The target is a thioredoxin from the Bacteroidota/Chlorobiota group, and the binder is a 114-residue nanobody. All structures and outcomes below are model predictions, and none comes from experiment.

Target sequence: MATSVNETYSEIINGTTPVLVDFSAEWCGPCKMMAPILKELHGMLGSAVRILKIDVDRNPKLAAQYNISGVPTLILFQSGKVLWRQSGVMPANQLVKVIKQHAVLAA

Starting nanobody: DVQLQESGGGLVQAGGSLRLSCAASGSISGITTFGWWRQAPGKEREFVARISIDGTIKLADSVKGRFTISIDSAENTLALQMNRLKPEDTAVYYCFAEFLVSYWGQGTQVTVSS

Computed backbone of the complex, before any changes:
Amino acid sequence: MATSVNETYSEIINGTTPVLVDFSAEWCGPCKMMAPILKELHGMLGSAVRILKIDVDRNPKLAAQYNISGVPTLILFQSGKVLWRQSGVMPANQLVKVIKQHAVLAA
Amino acid sequence: DVQLQESGGGLVQAGGSLRLSCAASGSISGITTFGWWRQAPGKEREFVARISIDGTIKLADSVKGRFTISIDSAENTLALQMNRLKPEDTAVYYCFAEFLVSYWGQGTQVTVSS
Repeated sequence: MATSVNETYSEIINGTTPVLVDFSAEWCGPCKMMAPILKELHGMLGSAVRILKIDVDRNPKLAAQYNISGVPTLILFQSGKVLWRQSGVMPANQLVKVIKQHAVLAA
Repeated sequence: DVQLQESGGGLVQAGGSLRLSCAASGSISGITTFGWWRQAPGKEREFVARISIDGTIKLADSVKGRFTISIDSAENTLALQMNRLKPEDTAVYYCFAEFLVSYWGQGTQVTVSS
């Protein structure tokens, strides 16, 4: 899926490709564990899922909008809907299961 | 891979203006932050400005009131409008983007003559 510099957060989460969002912060120790997990997940699913890592200090409007009270918080979107949400670190193989369970993946 | 290409640099008199642009291509679907850093001769690279996916902007104190960062919807590029330029703004300006790692352009020279 092609994207551009001016693609908004709203346009991304309203698309048909599932989006996994990792709300994180630089001061958050457990959030550091998510970075390699997200790389692994990206390698497993490729373009079937979009992955966004959103820093809550750099994106306070989004953090407020989704009531992010702790980090990491993982939210799965598709077609503008929150399909699943969980606080805490989760391994890539479990994230694949969550995504397949809740979202419609392209072939 | 993300590829970033800066443009708009050049020579300008003090007090003048320049507009830098940065085009991004490649696998940019996960980028949540775009911005600008600069490096003057003999100095370390320093932060200039960033814009986050929710529209939040941060500017370095040294450029507040003079520089504006924005997304140019018509050109589909990141822009840095630089007004009231000073000789100390002379530097190579780098576009950057952040996904799981940071990506950098090759830089564009801005030279401000007194």

The target site spans an N-terminal loop (Thr3 to Asn6), the nearby Tyr9, a helix face (Leu38, Lys39, His42), a strand (Arg50 to Ile54) and a loop entering a helix (Arg58 to Leu62). Numbering is sequential along each chain and follows no antibody scheme. All substitutions are in the binder, and each trial is compared with the parent, the best design so far.

## Trial 1

With Phe34Val, the variant is predicted to match the parent as a binder. In CDR1, Phe34 packs against target Val5, which the smaller valine only grazes. Binder Ser29 loses its hydrogen bonds, while Phe99 gains contact with target His42. The ring appears dispensable here, but the parent is retained.

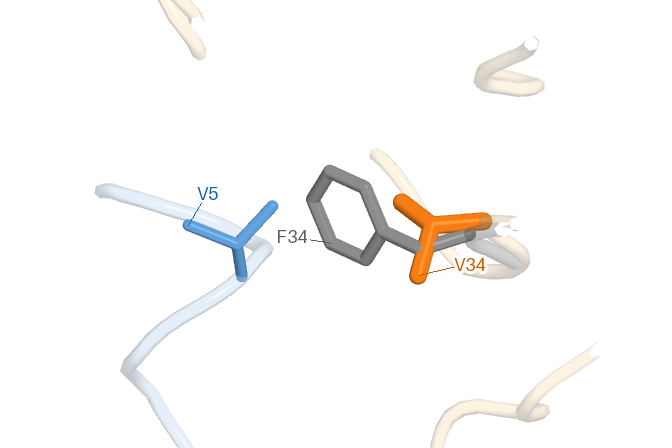
Phe34Val beside target Val5, with the old side chain gray, the new one orange and target residues blue. The close-ups each come from a single predicted structure, whose polar contacts are dashed; a bond that most other predictions lack is treated as absent in the text.

## Trial 2

Given Arg50Ala + Thr56Ser, the nanobody is expected to bind far worse. Both positions are in CDR2. Alanine removes a like-charge pairing with target Arg58 but also the packing against it, and serine loosens contact with target Pro60. Lost packing may outweigh any electrostatic relief.

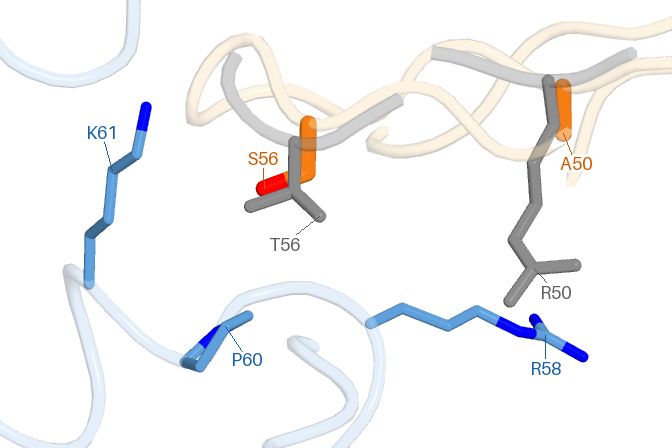
Arg50Ala + Thr56Ser with target Arg58, Pro60 and Lys61.

## Trial 3

For Ser52Gly, the model expects binding to fall sharply. The CDR2 serine hydrogen-bonds to the backbone of target Arg58, whereas glycine hardly reaches the target. Losing the hydroxyl, perhaps along with added loop flexibility, plausibly explains the drop.

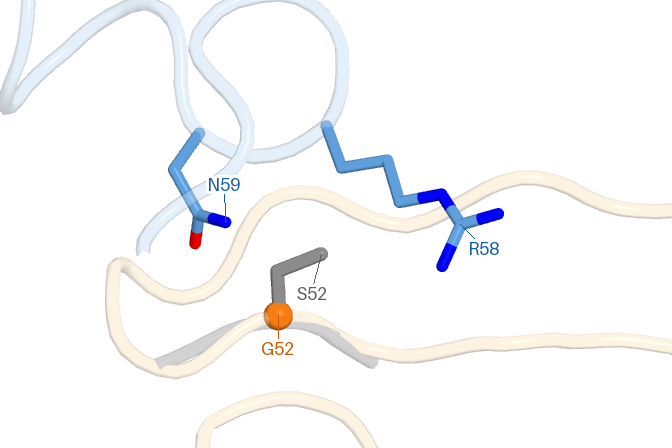
Ser52Gly with target Arg58 and Asn59.

## Trial 4

Ile53Asn + Asp54Val is predicted to leave the parent much the better binder. In the parent's CDR2, Ile53 packs on target Tyr9, and Asp54 hydrogen-bonds to the backbone of target Lys61 and Leu62. The pair puts a polar group at a hydrophobic contact and removes the bonding carboxylate. The variant cannot be placed reliably.

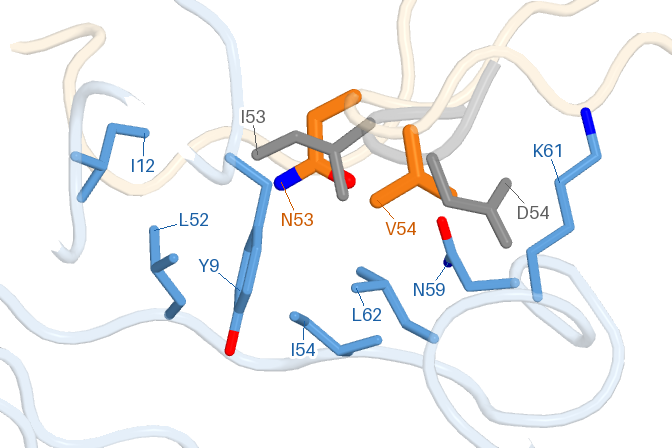
Ile53Asn + Asp54Val overlaid on the parent's pose, near target Tyr9, Asn59, Lys61 and Leu62.

## Trial 5

With Thr32Asp + Asp54Ser, the model predicts much weaker binding. In CDR1, Thr32 packs on target Leu52 and hydrogen-bonds to the backbone of target Lys53. Aspartate brings charge to this partly nonpolar spot, and serine may be too short to replace the bonds of Asp54. With the pose uncertain, both explanations are tentative.

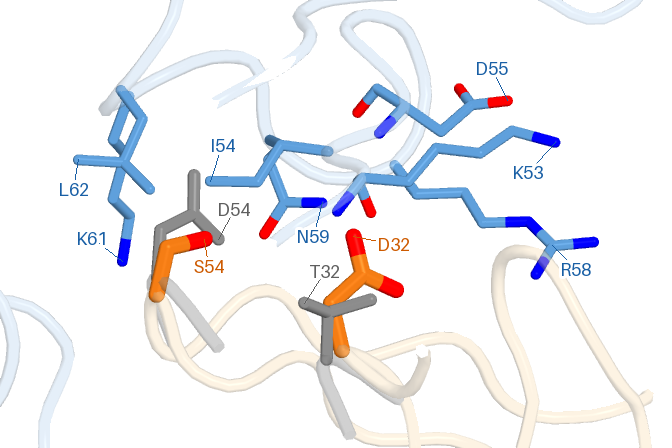
Thr32Asp + Asp54Ser overlaid on the parent's pose, near target Lys53, Lys61 and Leu62.

## Trial 6

For Arg50Asn + Ile53Val, the model expects a steep fall in binding. Both side chains become shorter, which could reduce packing on target Arg58 and Tyr9, respectively. No dependable pose emerges, so even the conservative valine cannot be judged separately.

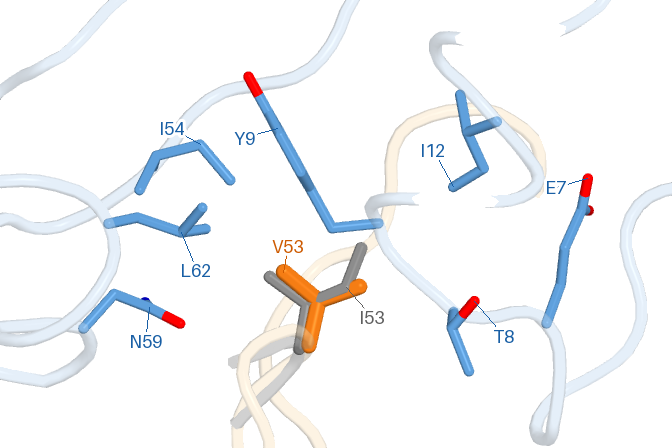
Ile53Val near target Tyr9, Ile12 and Ile54.

## Trial 7

Against Ile28Met + Ile53Lys, the parent is predicted to remain by far the better binder. Ile28, in CDR1, normally rests on target Thr3 and Ser4. Methionine is more flexible, and lysine brings charge to the hydrophobic contact with target Tyr9. Either could matter, but the variant's placement is unresolved.

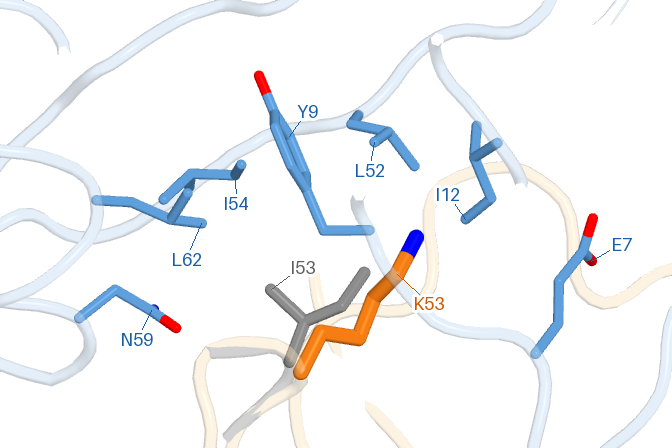
Ile53Lys overlaid on the parent's pose, near target Tyr9, Ile12 and Leu62.

## Trial 8

Given Gly30Asn + Phe34Tyr, the nanobody is expected to bind better. In CDR1, Gly30 only brushes the target strand, whereas asparagine hydrogen-bonds to the backbone of target Ile51. Tyrosine preserves the packing on target Val5, and framework Asn76 rearranges its hydrogen bonds. The added bond to the strand is a plausible benefit, although neither substitution is isolated. This variant becomes the parent.

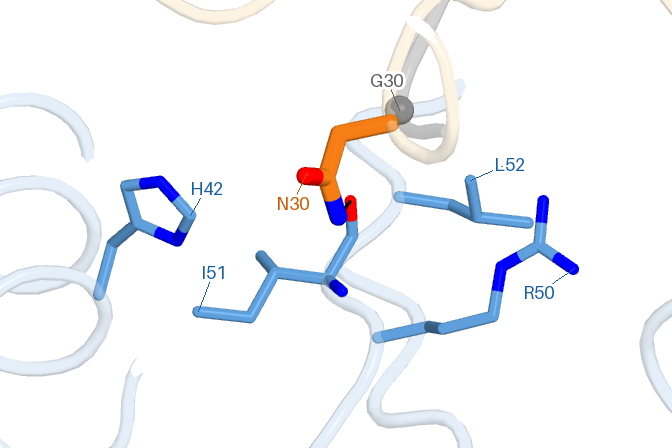
Gly30Asn beside target Ile51 and Leu52.

## Trial 9

For Tyr34Phe + Ser52Thr, the model expects binding to fall. Phenylalanine still packs on target Val5. Threonine keeps the bond to the backbone of target Arg58 and adds one to target Asn59, while binder Ile53 and Asn76 lose bonds to target Asn59 and Asn6, respectively. These exchanges do not clearly explain the decline.

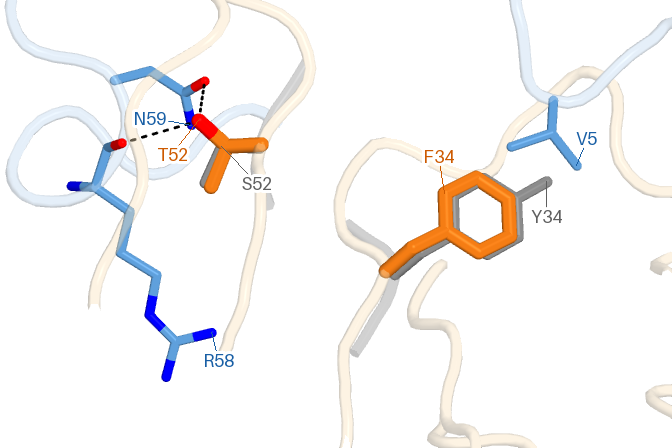
Tyr34Phe + Ser52Thr with target Val5, Arg58 and Asn59.

## Trial 10

Ser29Ala + Ile57Thr is predicted to outperform the parent. In CDR1, alanine gives up packing on target Thr3 but keeps the hydrogen bond to target Arg50, which uses the binder's backbone and needs no hydroxyl. Position 57, in CDR2, makes no stable contact in either form. The contacts leave the gain unexplained. Both substitutions are carried forward.

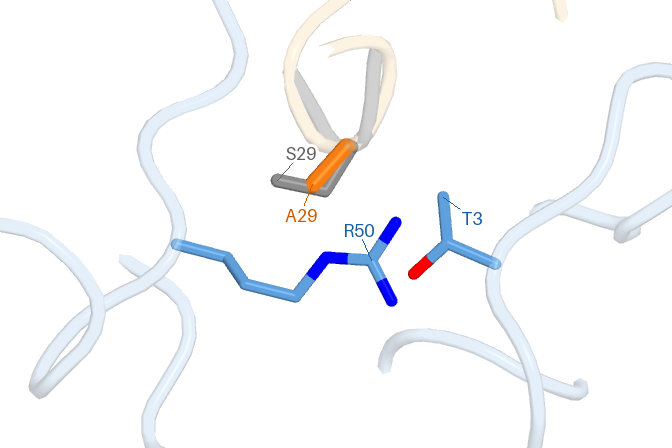
Ser29Ala with target Thr3 and Arg50.

## Trial 11

With Ser52Glu + Asp54Thr, the nanobody is predicted to bind worse. Glutamate forms a salt bridge with target Arg58 but drops the bond to its backbone. Threonine contacts target Tyr9 and Asn59, abandoning the backbone of target Lys61 and Leu62, and binder Thr56 leaves target Pro60. The new contacts apparently fail to replace the original grip on this segment.

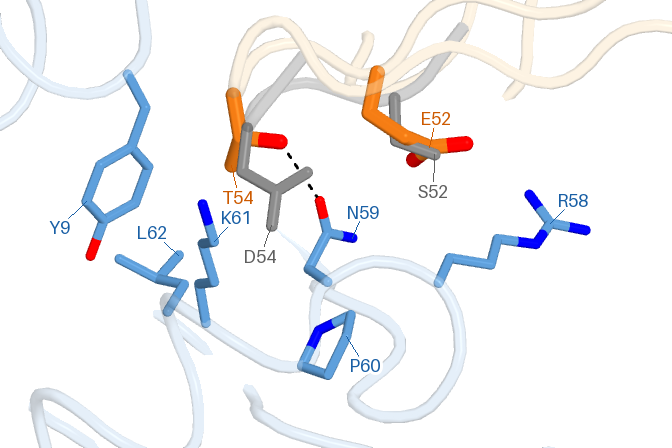
Ser52Glu + Asp54Thr with target Tyr9 and Arg58 to Leu62.

## Trial 12

For Thr32Trp, the model expects a large loss of binding. Threonine offers both a small packing surface for target Leu52 and a hydroxyl for the backbone of target Lys53. The indole is probably too bulky to sit against the strand, though no trustworthy pose is available to confirm this.

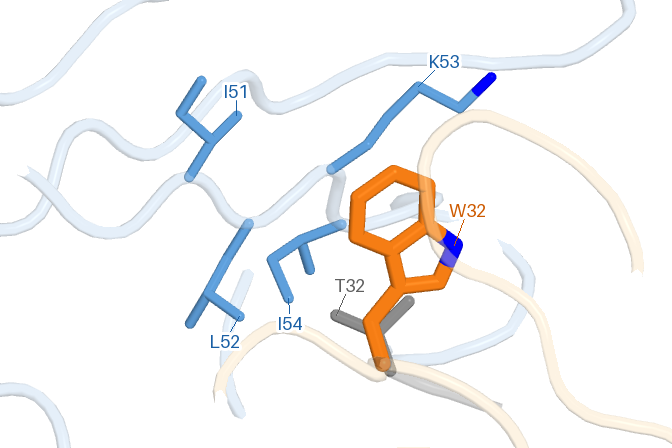
Thr32Trp beside the target strand from Ile51 to Ile54.

## Trial 13

Arg50Phe + Ser52Met is predicted to bind far less well than the parent. Two polar residues facing target Arg58 become hydrophobic, and methionine cannot reproduce the hydroxyl's bond to the target backbone. The model finds no convincing arrangement for this complex.

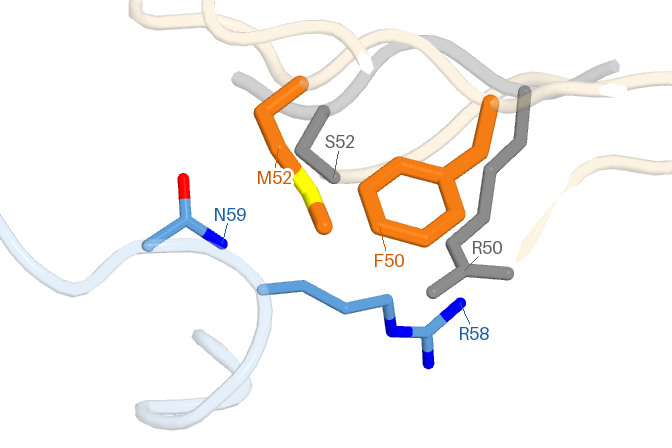
Arg50Phe + Ser52Met near target Arg58 and Asn59.

## Trial 14

Given Ile28Thr + Leu100Ile, the nanobody is expected to bind worse. Threonine loses the packing on target Thr3 and Ser4. In CDR3, isoleucine touches target Ala35, Leu38 and Lys39 just as leucine does. The visible loss is at position 28, but a poorer fit at 100 cannot be excluded.

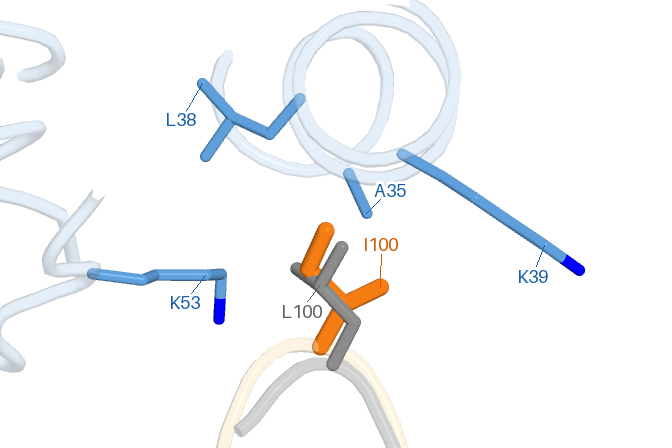
Leu100Ile against target Ala35, Leu38 and Lys39.

## Trial 15

For Phe99Gly, the model expects binding to rise. In CDR3, Phe99 packs on target His42 and Ile51. Once the ring is gone, binder Leu100 takes over both contacts and binder Val101 reaches target Lys39. Glycine seems to supply the room or flexibility for its neighbors to fit better. This variant becomes the parent.

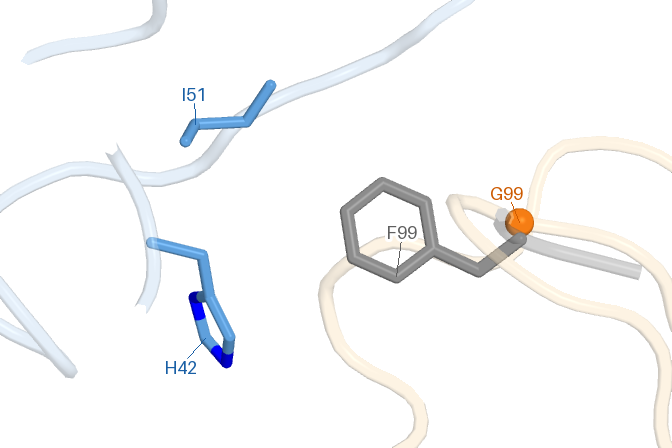
Phe99Gly with target His42 and Ile51.

## Trial 16

Tyr34Ala + Ile53Ser is predicted to leave the parent much the stronger binder. The pair strips away side chains that pack on target Val5 and on target Tyr9 and Ile54, and the pose becomes uncertain. Since valine is tolerated at 34 in the starting design, position 53 is the likelier cause, though this is unproven.

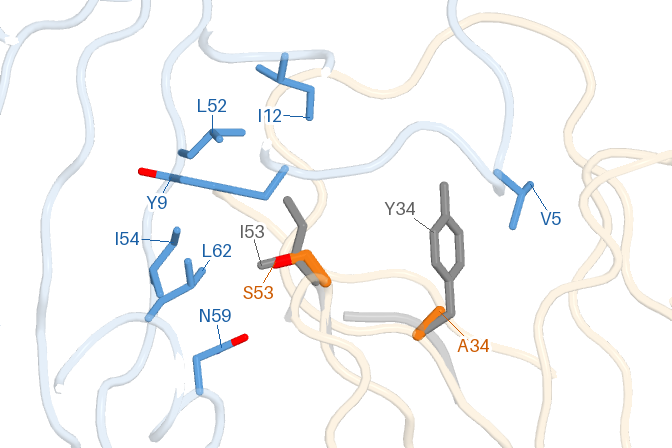
Tyr34Ala + Ile53Ser overlaid on the parent's pose, near target Val5, Tyr9 and Ile54.

## Trial 17

With Tyr34Phe + Thr56Tyr, the model predicts far weaker binding. Packing on target Val5 persists, and Tyr56 touches target Arg58 as well as Pro60, but binder Ile53 loses contact with target Ile54. The large ring may displace CDR2, although these modest changes hardly account for the size of the drop.

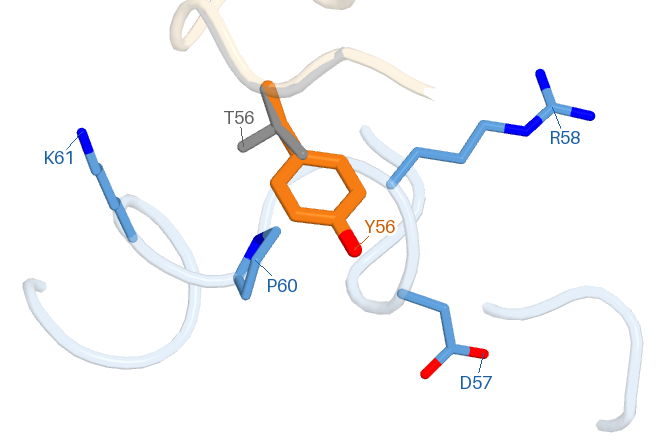
Thr56Tyr near target Arg58 and Pro60.

## Trial 18

For Ser52Thr, the model expects binding to hold. Threonine keeps the bond to the backbone of target Arg58, packs on that residue and bonds to target Asn59, while binder Ile53 loses its own bond to that asparagine. This even trade suggests that Tyr34Phe contributes to the decline in trial 9, although the parents differ. The parent is retained.

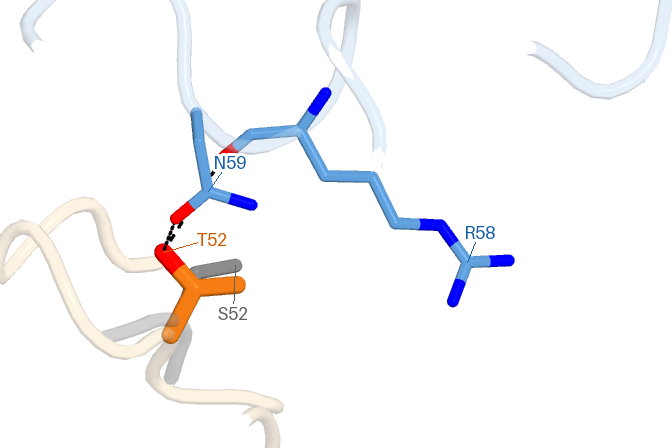
Ser52Thr with target Arg58 and Asn59.

## Final design

The best design, from trial 15, carries Ser29Ala + Gly30Asn + Phe34Tyr + Ile57Thr + Phe99Gly. It is predicted to bind far better than the starting nanobody, with a confidently modelled interface.

Final sequence: DVQLQESGGGLVQAGGSLRLSCAASGSIANITTYGWWRQAPGKEREFVARISIDGTTKLADSVKGRFTISIDSAENTLALQMNRLKPEDTAVYYCFAEGLVSYWGQGTQVTVSS

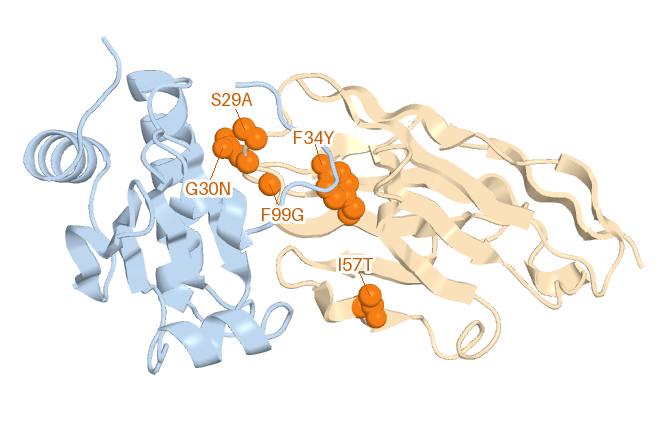
The final complex, with the target pale blue, the binder pale orange and side chains that differ from the start as orange spheres.

## What the target wants

The predictions favor compact polar side chains that bond to the target's backbone: binder Asn30 and Thr32 along the strand, serine or threonine at 52 beside target Arg58, and Asp54 at target Lys61 and Leu62. Single substitutions support this at 32 and 52, whereas 30 and 54 change only in pairs.

Around these bonds, the favored design packs Ile28 on target Thr3 and Ser4, Tyr34 on target Val5, Ile53 on target Tyr9 and Ile54, and Thr56 on target Pro60. Glycine at 99 appears to let Leu100 and Val101 settle on the target helix. Target Arg58 forms a salt bridge with binder Glu98 and packs against binder Arg50, and every paired trial replacing that binder arginine fares poorly despite removing a like charge.

The predictions argue against bulk at 32 and loss of the hydroxyl at 52. Less conclusively, they disfavor polar or charged residues at 53, replacement of Asp54 and a large ring at 56.